Interviewer: The target is a phage antirepressor KilAC domain-containing protein from Pseudomonas, possibly just one domain of it, and the binder is a nanobody of 121 residues.

The target sequence is: MNRTIDQAAELLRQPPQQFRNRLKALGVLTKDSQLESRYEGSGYLFTRTKHYMNRGLGREVPYHVVMITERGIAYLAERLDIPYKEEAA

The starting nanobody is: QVQLQESGGGLVQPGGSLRLSCAASGRISSNSTVSWFRQAPGKEREFVAVAKWSGDSAFYADSVQGRFTVSRDDAKNTVYLQMNSLKPEDTAVYYCAIRQFIGIESSLRYWGQGTQVTVSA

The predicted pose of the binder on its target:
Amino acid sequence: MNRTIDQAAELLRQPPQQFRNRLKALGVLTKDSQLESRYEGSGYLFTRTKHYMNRGLGREVPYHVVMITERGIAYLAERLDIPYKEEAA
Amino acid sequence: QVQLQESGGGLVQPGGSLRLSCAASGRISSNSTVSWFRQAPGKEREFVAVAKWSGDSAFYADSVQGRFTVSRDDAKNTVYLQMNSLKPEDTAVYYCAIRQFIGIESSLRYWGQGTQVTVSA
Repeated sequence: MNRTIDQAAELLRQPPQQFRNRLKALGVLTKDSQLESRYEGSGYLFTRTKHYMNRGLGREVPYHVVMITERGIAYLAERLDIPYKEEAA
Repeated sequence: QVQLQESGGGLVQPGGSLRLSCAASGRISSNSTVSWFRQAPGKEREFVAVAKWSGDSAFYADSVQGRFTVSRDDAKNTVYLQMNSLKPEDTAVYYCAIRQFIGIESSLRYWGQGTQVTVSA
């Protein structure tokens, strides 16, 4: 199951903004909360493009969402020293 | 390489306070993390707290949240664990550890020797 950053923070019992700040400090996210390029294709995190209707422009506009894989949750927990137990399959 | 030395442990009554120090020698990158662990006799080592070496926000185990605080003195290359409202279950050897990251797949981990904290009436 892939998770957004906020969903991952909830799973790891981290305050969402604190969790984002830790990911930026770790070099996982840029200052603009985009995924650092070195993590693309890592199997831990990836970027998904979504769209929304922009009322000001009258058209769909793309935006990027950072997603965290199941492996990515365990990876981040270990590197951040967050206690985490993987669920049994 | 990095060497760590904890200090500040001792005997204290329940409800008391102690401040532990973790002094580092050697170069520590700003993106490294510092963690506190503890181990009571006959038990597995458990996580206490973690912070970025450069002084970002800290995360705490539920059992110590609100009672323990991590702080840092950049000039002394030292991290502190302030322990308030101590309980007998906090009795343990406390360790600090540093993790330095090497790319996305690797890291180096350094441990201190530990300092004993005993909370007893």

How does it sit on the target?

Designer: The model cannot place it with any certainty, so there are no contacts to rely on. All structures here are computed, as is every verdict on whether a mutation helps, harms or preserves binding. Residues are numbered sequentially along each chain, without an antibody numbering scheme. Each candidate is compared with the template, meaning the best design so far.

Interviewer: What does V50E, in the nanobody's CDR2, do?

Designer: Predicted binding is weaker. A small hydrophobic side chain becomes a longer, negatively charged one, which can be costly if it is shielded from water. That is only a possibility, since neither version settles on the target. Val50 stays.

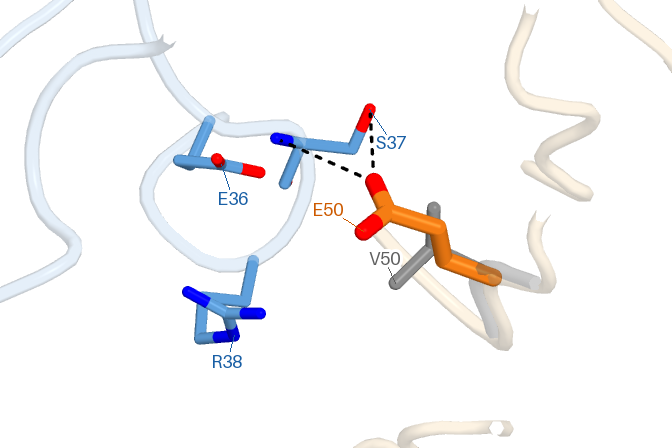
V50E near target Glu36, Ser37 and Arg38, with the old binder overlaid on the new pose, the old side chain in gray, the new one in orange and target residues in blue. The close-ups each come from a single predicted structure, whose polar contacts are dashed; the text counts only contacts that most of the models share.

Interviewer: And S57T, in the same loop?

Designer: It is predicted to be neutral. Threonine keeps serine's hydroxyl and adds a methyl group, a modest change that leaves the placement just as uncertain. The template keeps Ser57.

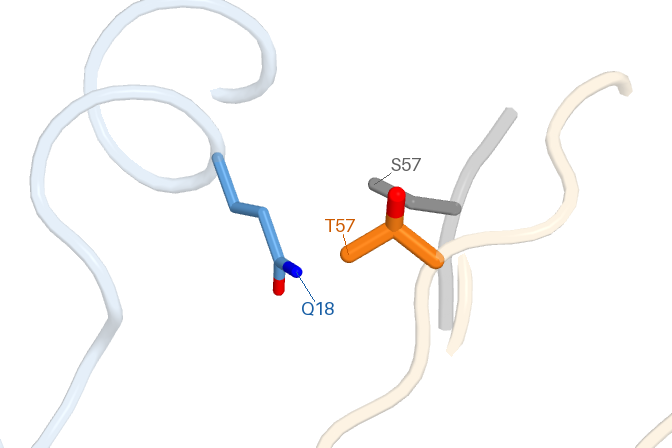
S57T, shown with target Gln18.

Interviewer: In CDR1, how does S35L fare?

Designer: This candidate is predicted to bind worse. Leucine trades a small polar group for hydrophobic bulk. With no dependable pose before or after, I cannot tie the loss to a contact, and the mutation is dropped.

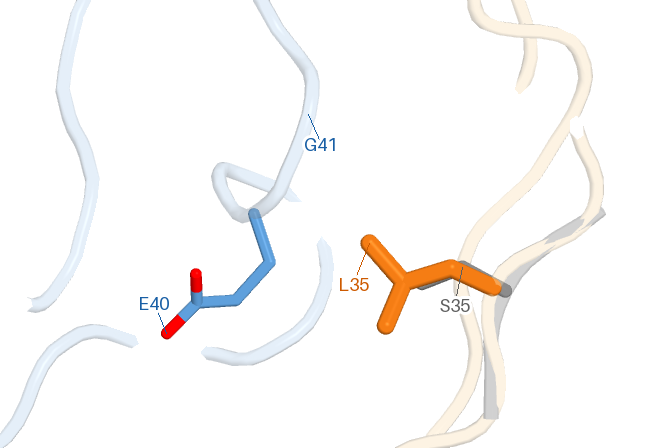
S35L beside target Glu40 and Gly41, with the old binder superimposed on the new pose.

Interviewer: What about an aromatic ring there, S35Y?

Designer: By the model, it is less likely to bind than the template. Tyrosine offers a hydroxyl, as serine does, but at the far end of a large ring. The complex remains unsettled, and the template is unchanged.

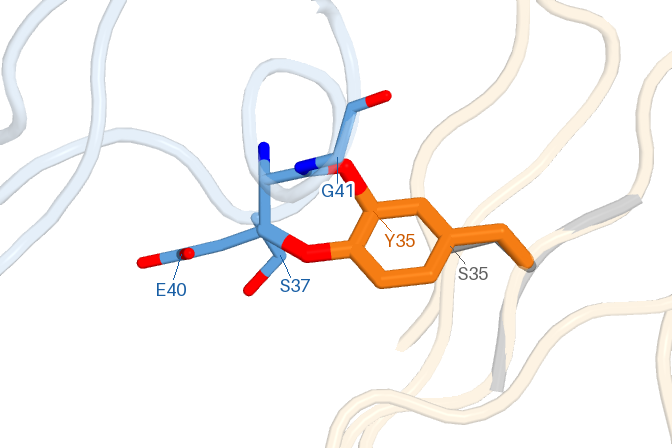
S35Y with target Ser37, Glu40 and Gly41, the old binder overlaid on the new pose.

Interviewer: And the more compact S35V?

Designer: Predicted binding is weaker here too, still without a trustworthy pose. Leucine, tyrosine and valine are all larger and more hydrophobic than serine, so I infer that this position prefers something small and polar. Ser35 is retained.

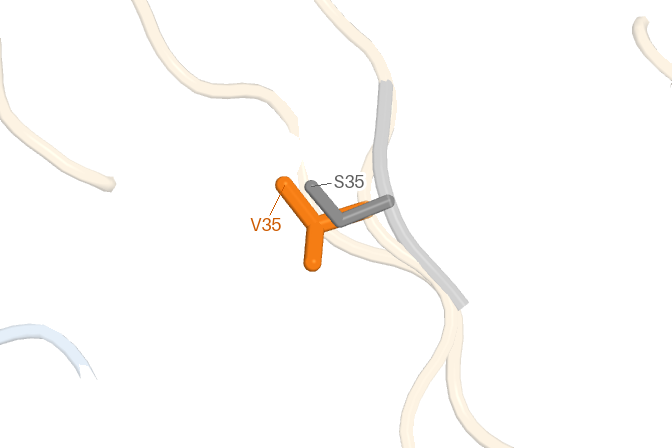
S35V, with the old binder superimposed on the new pose and no target residue near enough to draw.

Interviewer: Nearby in CDR1, what happens with T33Y?

Designer: It is predicted to bind about as well as the template. The position seems to tolerate a much larger side chain, but the ring gives the nanobody no definite seat on the target. Thr33 remains.

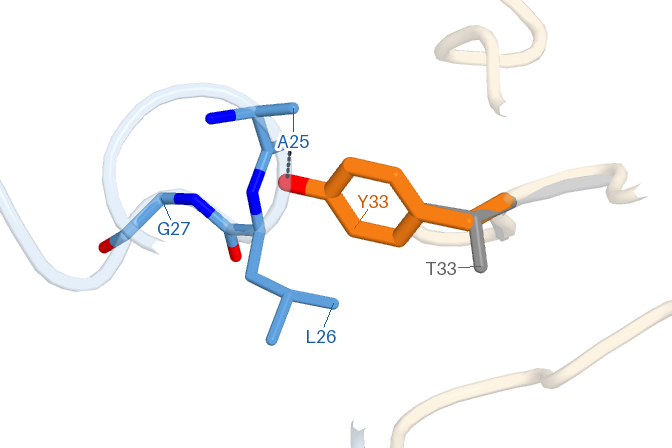
T33Y near target Ala25, Leu26 and Gly27, with the old binder overlaid on the new pose.

Interviewer: Moving to CDR3, what does F101G do?

Designer: The mutation is predicted to be deleterious. Glycine removes the whole aromatic side chain and makes the backbone more flexible. Either could matter, but the placement is too uncertain in both versions to tell. Phe101 is kept.

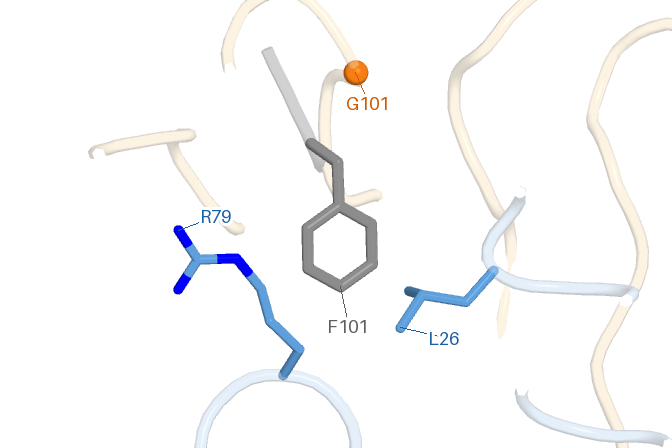
F101G, shown with target Leu26 and Arg79.

Interviewer: How about E105I, further along that loop?

Designer: That candidate is predicted to bind worse. Isoleucine has neither the charge nor the hydrogen-bonding ability of glutamate's side chain, so a polar group may be useful here, though there is no reliable pose to show a partner. Glu105 stays.

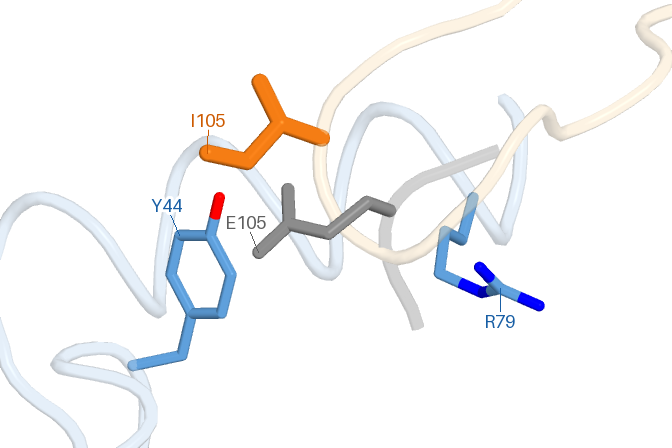
E105I, shown with target Tyr44 and Arg79.

Interviewer: Back in CDR2, what is the result of F59T?

Designer: Predicted binding is far stronger. Where the design with Phe59 has no settled position, this one docks, with Thr59 resting against Asn21 in a target helix. Threonine is short and partly polar, a reasonable neighbor for an asparagine. One small contact seems too little to explain so large a gain, so I suspect the phenylalanine ring obstructs this approach to the helix. The candidate becomes the template.

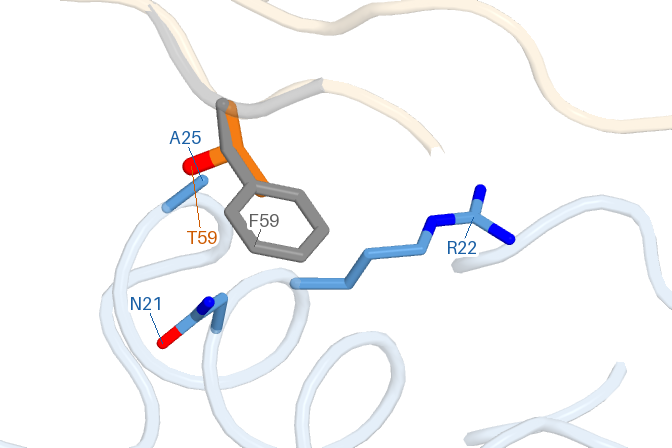
F59T against target Asn21, Arg22 and Ala25, with the old binder superimposed on the new pose.

Interviewer: With Thr59 in place, what does S57Y do?

Designer: It is predicted to be beneficial. Ser57 makes no lasting contact, whereas Tyr57 lies against the target's Lys24 and Ala25 and hydrogen-bonds to the backbone of Asn21. A ring suits the hydrocarbon stem of a lysine and the methyl group of an alanine, and tyrosine probably spans a gap that serine cannot.

Other contacts appear as well. The nanobody's Thr59 gains a hydrogen bond to target Asn21 and touches Arg22, while its Arg109 meets target Asp81. The template now carries F59T and S57Y.

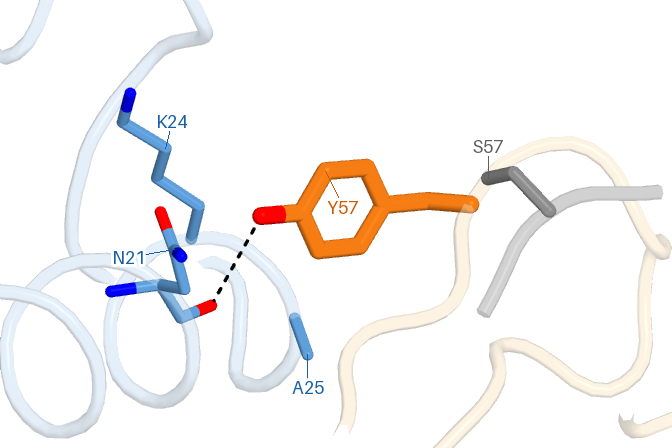
S57Y, shown with target Asn21, Lys24 and Ala25.

Interviewer: What about K52S, also in CDR2?

Designer: The model makes this one much less likely to bind. Lys52 leans on the target's Ala25, and serine has no persistent contact at all. Since alanine is uncharged, the lysine's long hydrocarbon stem is plausibly what matters in that pairing. The nanobody's Ile104 picks up a contact with target Ser42, but that evidently does not compensate. Lys52 is retained.

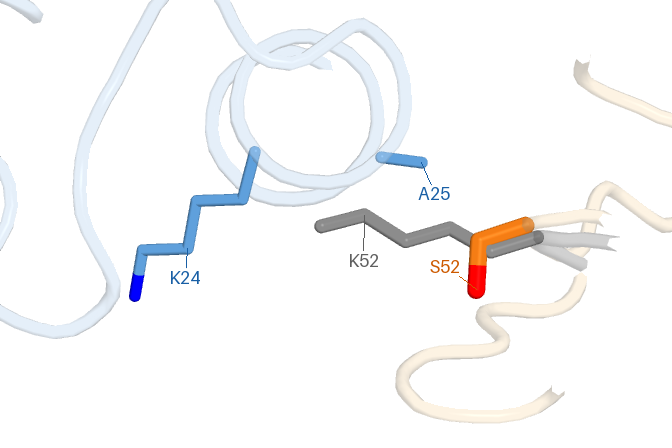
K52S, shown with target Lys24 and Ala25.

Interviewer: In CDR3, R99K exchanges one positive residue for another. How does it fare?

Designer: Predicted binding is far weaker. Arg99 forms salt bridges with the target's Glu78 and Asp81, hydrogen-bonds to the backbone of Glu78 and Arg79, and nestles against both of those residues, despite the like charge on Arg79. With lysine, the model can no longer place the nanobody reliably.

Charge alone therefore seems insufficient. Arginine's flat guanidinium group can donate hydrogen bonds to several partners over a wide span, which lysine's single amino group probably cannot match. Arg99 stays.

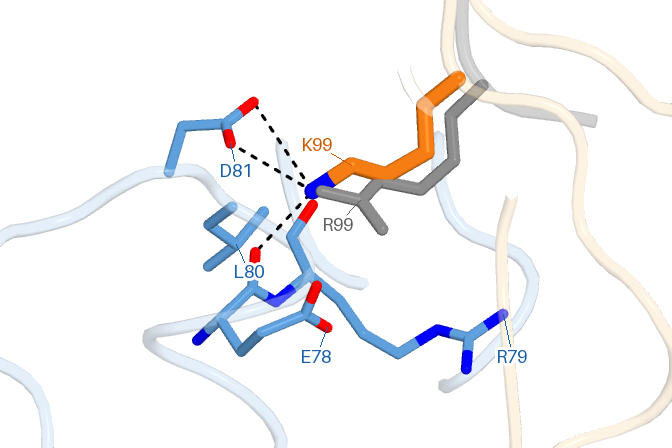
R99K, shown with target Glu78, Arg79, Leu80 and Asp81.

Interviewer: And D56E, which keeps a negative charge in CDR2?

Designer: It is predicted to bind much worse. Neither aspartate nor glutamate holds a contact with the target, and the differences appear elsewhere. The nanobody's Thr59 loses its hydrogen bond to target Asn21 and its contact with Arg22, while Tyr57 reaches target Lys31 and Ile104 reaches target Ser42. The extra methylene may alter the loop's shape, but these shifts do not clearly explain the size of the loss. The template keeps Asp56.

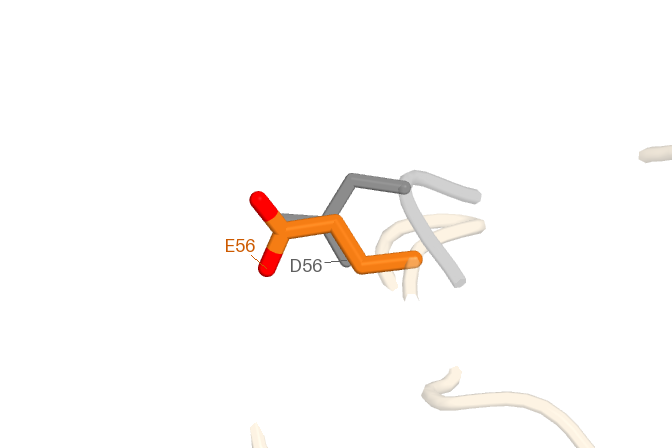
D56E, with no target residue close enough to draw.

Interviewer: What does A58T do, between Tyr57 and Thr59?

Designer: Predicted binding is stronger. Neither alanine nor threonine engages the target in a sustained way, and Thr59 actually loses its hydrogen bond to target Asn21, so the contacts do not account for the gain. A beta-branched residue might steady the extended backbone between its two neighbors, though that is conjecture. A58T joins F59T and S57Y in the template.

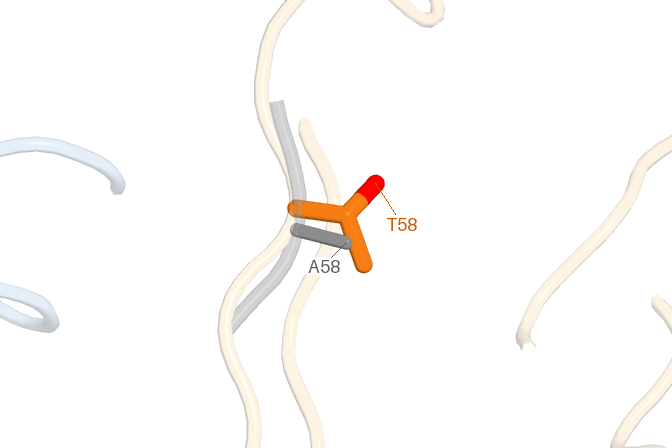
A58T, with no target residue within drawing distance.

Interviewer: How does I104W, in CDR3, compare with that template?

Designer: It is predicted to be strongly deleterious. Ile104 fits against the target's Arg38 and Tyr39, and its backbone hydrogen-bonds to target Tyr75 and Arg79. Tryptophan keeps Tyr39 and the bond to Tyr75, and reaches Ser42 and Tyr44, but gives up Arg38 and the bond to Arg79.

Next door, the nanobody's Glu105 loses both its hydrogen bond and its packing with Tyr44. I infer that the large ring displaces its neighbor and disturbs the loop's fit. Ile104 remains.

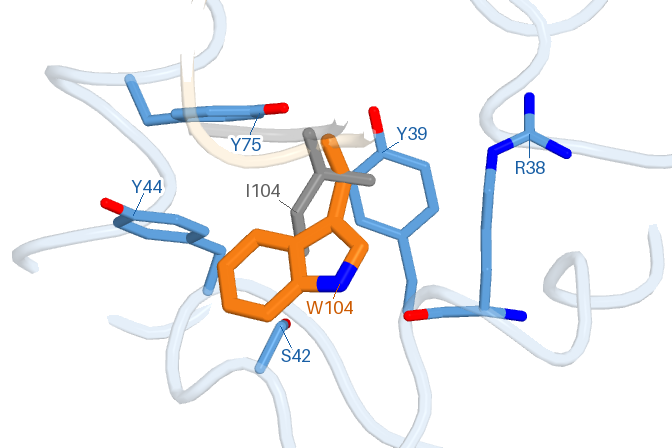
I104W, shown with target Arg38, Tyr39, Ser42, Tyr44 and Tyr75.

Interviewer: What happens with Y57M?

Designer: The candidate is less likely to bind, by the model. Methionine covers the target's Lys24 and Ala25, as tyrosine does, and adds Lys31, so touching more residues is no guarantee of a gain. A rigid, flat ring may simply sit better here than a flexible chain. Tyr57 is kept.

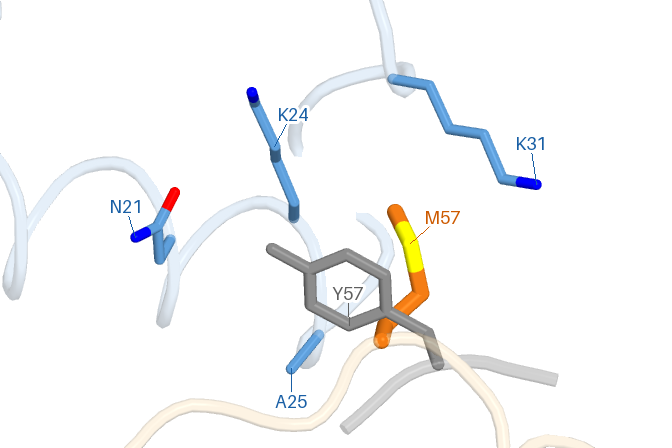
Y57M, shown with target Asn21, Lys24, Ala25 and Lys31.

Interviewer: And F101Y, in CDR3?

Designer: Predicted binding is weaker. Both rings rest on the target's Leu26, so the contacts do not distinguish them. The added hydroxyl may be unwelcome beside that hydrophobic side chain. Together with the earlier loss for glycine, this suggests a preference for a large, nonpolar group. Phe101 stays.

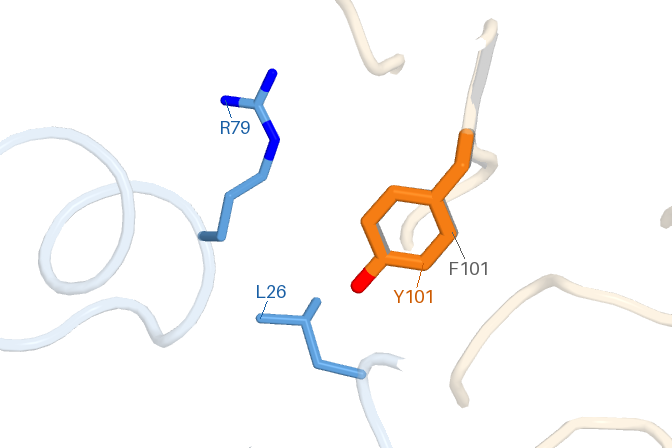
F101Y, shown with target Leu26 and Arg79.

Interviewer: Which design comes out best overall?

Designer: The one carrying S57Y, A58T and F59T. It is predicted to bind far better than the starting nanobody, and the model is confident about its interface.

Its sequence is: QVQLQESGGGLVQPGGSLRLSCAASGRISSNSTVSWFRQAPGKEREFVAVAKWSGDYTTYADSVQGRFTVSRDDAKNTVYLQMNSLKPEDTAVYYCAIRQFIGIESSLRYWGQGTQVTVSA

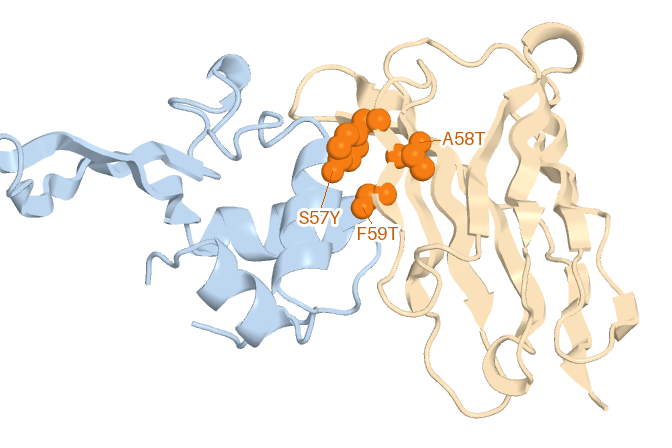
The whole final complex, with the target in pale blue, the binder in pale orange and the side chains that differ from the start as orange spheres.

Interviewer: What does this target want from a binder?

Designer: The predictions favor a close fit to the target helix that carries Asn21 to Leu26. On the nanobody, that means a small residue such as Thr59 against Asn21, an aromatic Tyr57 over Lys24 and Ala25, hydrophobic Val50 and long-stemmed Lys52 against Ala25, and nonpolar Phe101 on Leu26. They also favor Asp56 and Thr58 in CDR2 and a small Ser35 in CDR1, although none of these holds a direct contact.

Around the target's Glu78 to Asp81, they favor arginine specifically at nanobody position 99, with Arg109 adding a salt bridge to Asp81. A medium-sized hydrophobic Ile104 suits target Arg38 and Tyr39 while its backbone bonds to Tyr75 and Arg79. Polar Glu105 hydrogen-bonds to target Tyr44 and, through its backbone, to Arg79.

The nanobody's framework takes part too, though no mutation tests it. Phe37 and Trp111 lie against target Asp81, Phe47 meets Gln18 and Arg22, and the backbone of Asp62 bonds to Gln18.

The predictions argue against bulk at nanobody positions 35, 59 and 104, an acidic residue at 50, a flexible methionine at 57, stripping back the side chain at 52 or 101, and a hydrophobic replacement at 105. They also warn against assuming that similar residues are interchangeable, since R99K, D56E and F101Y all weaken predicted binding.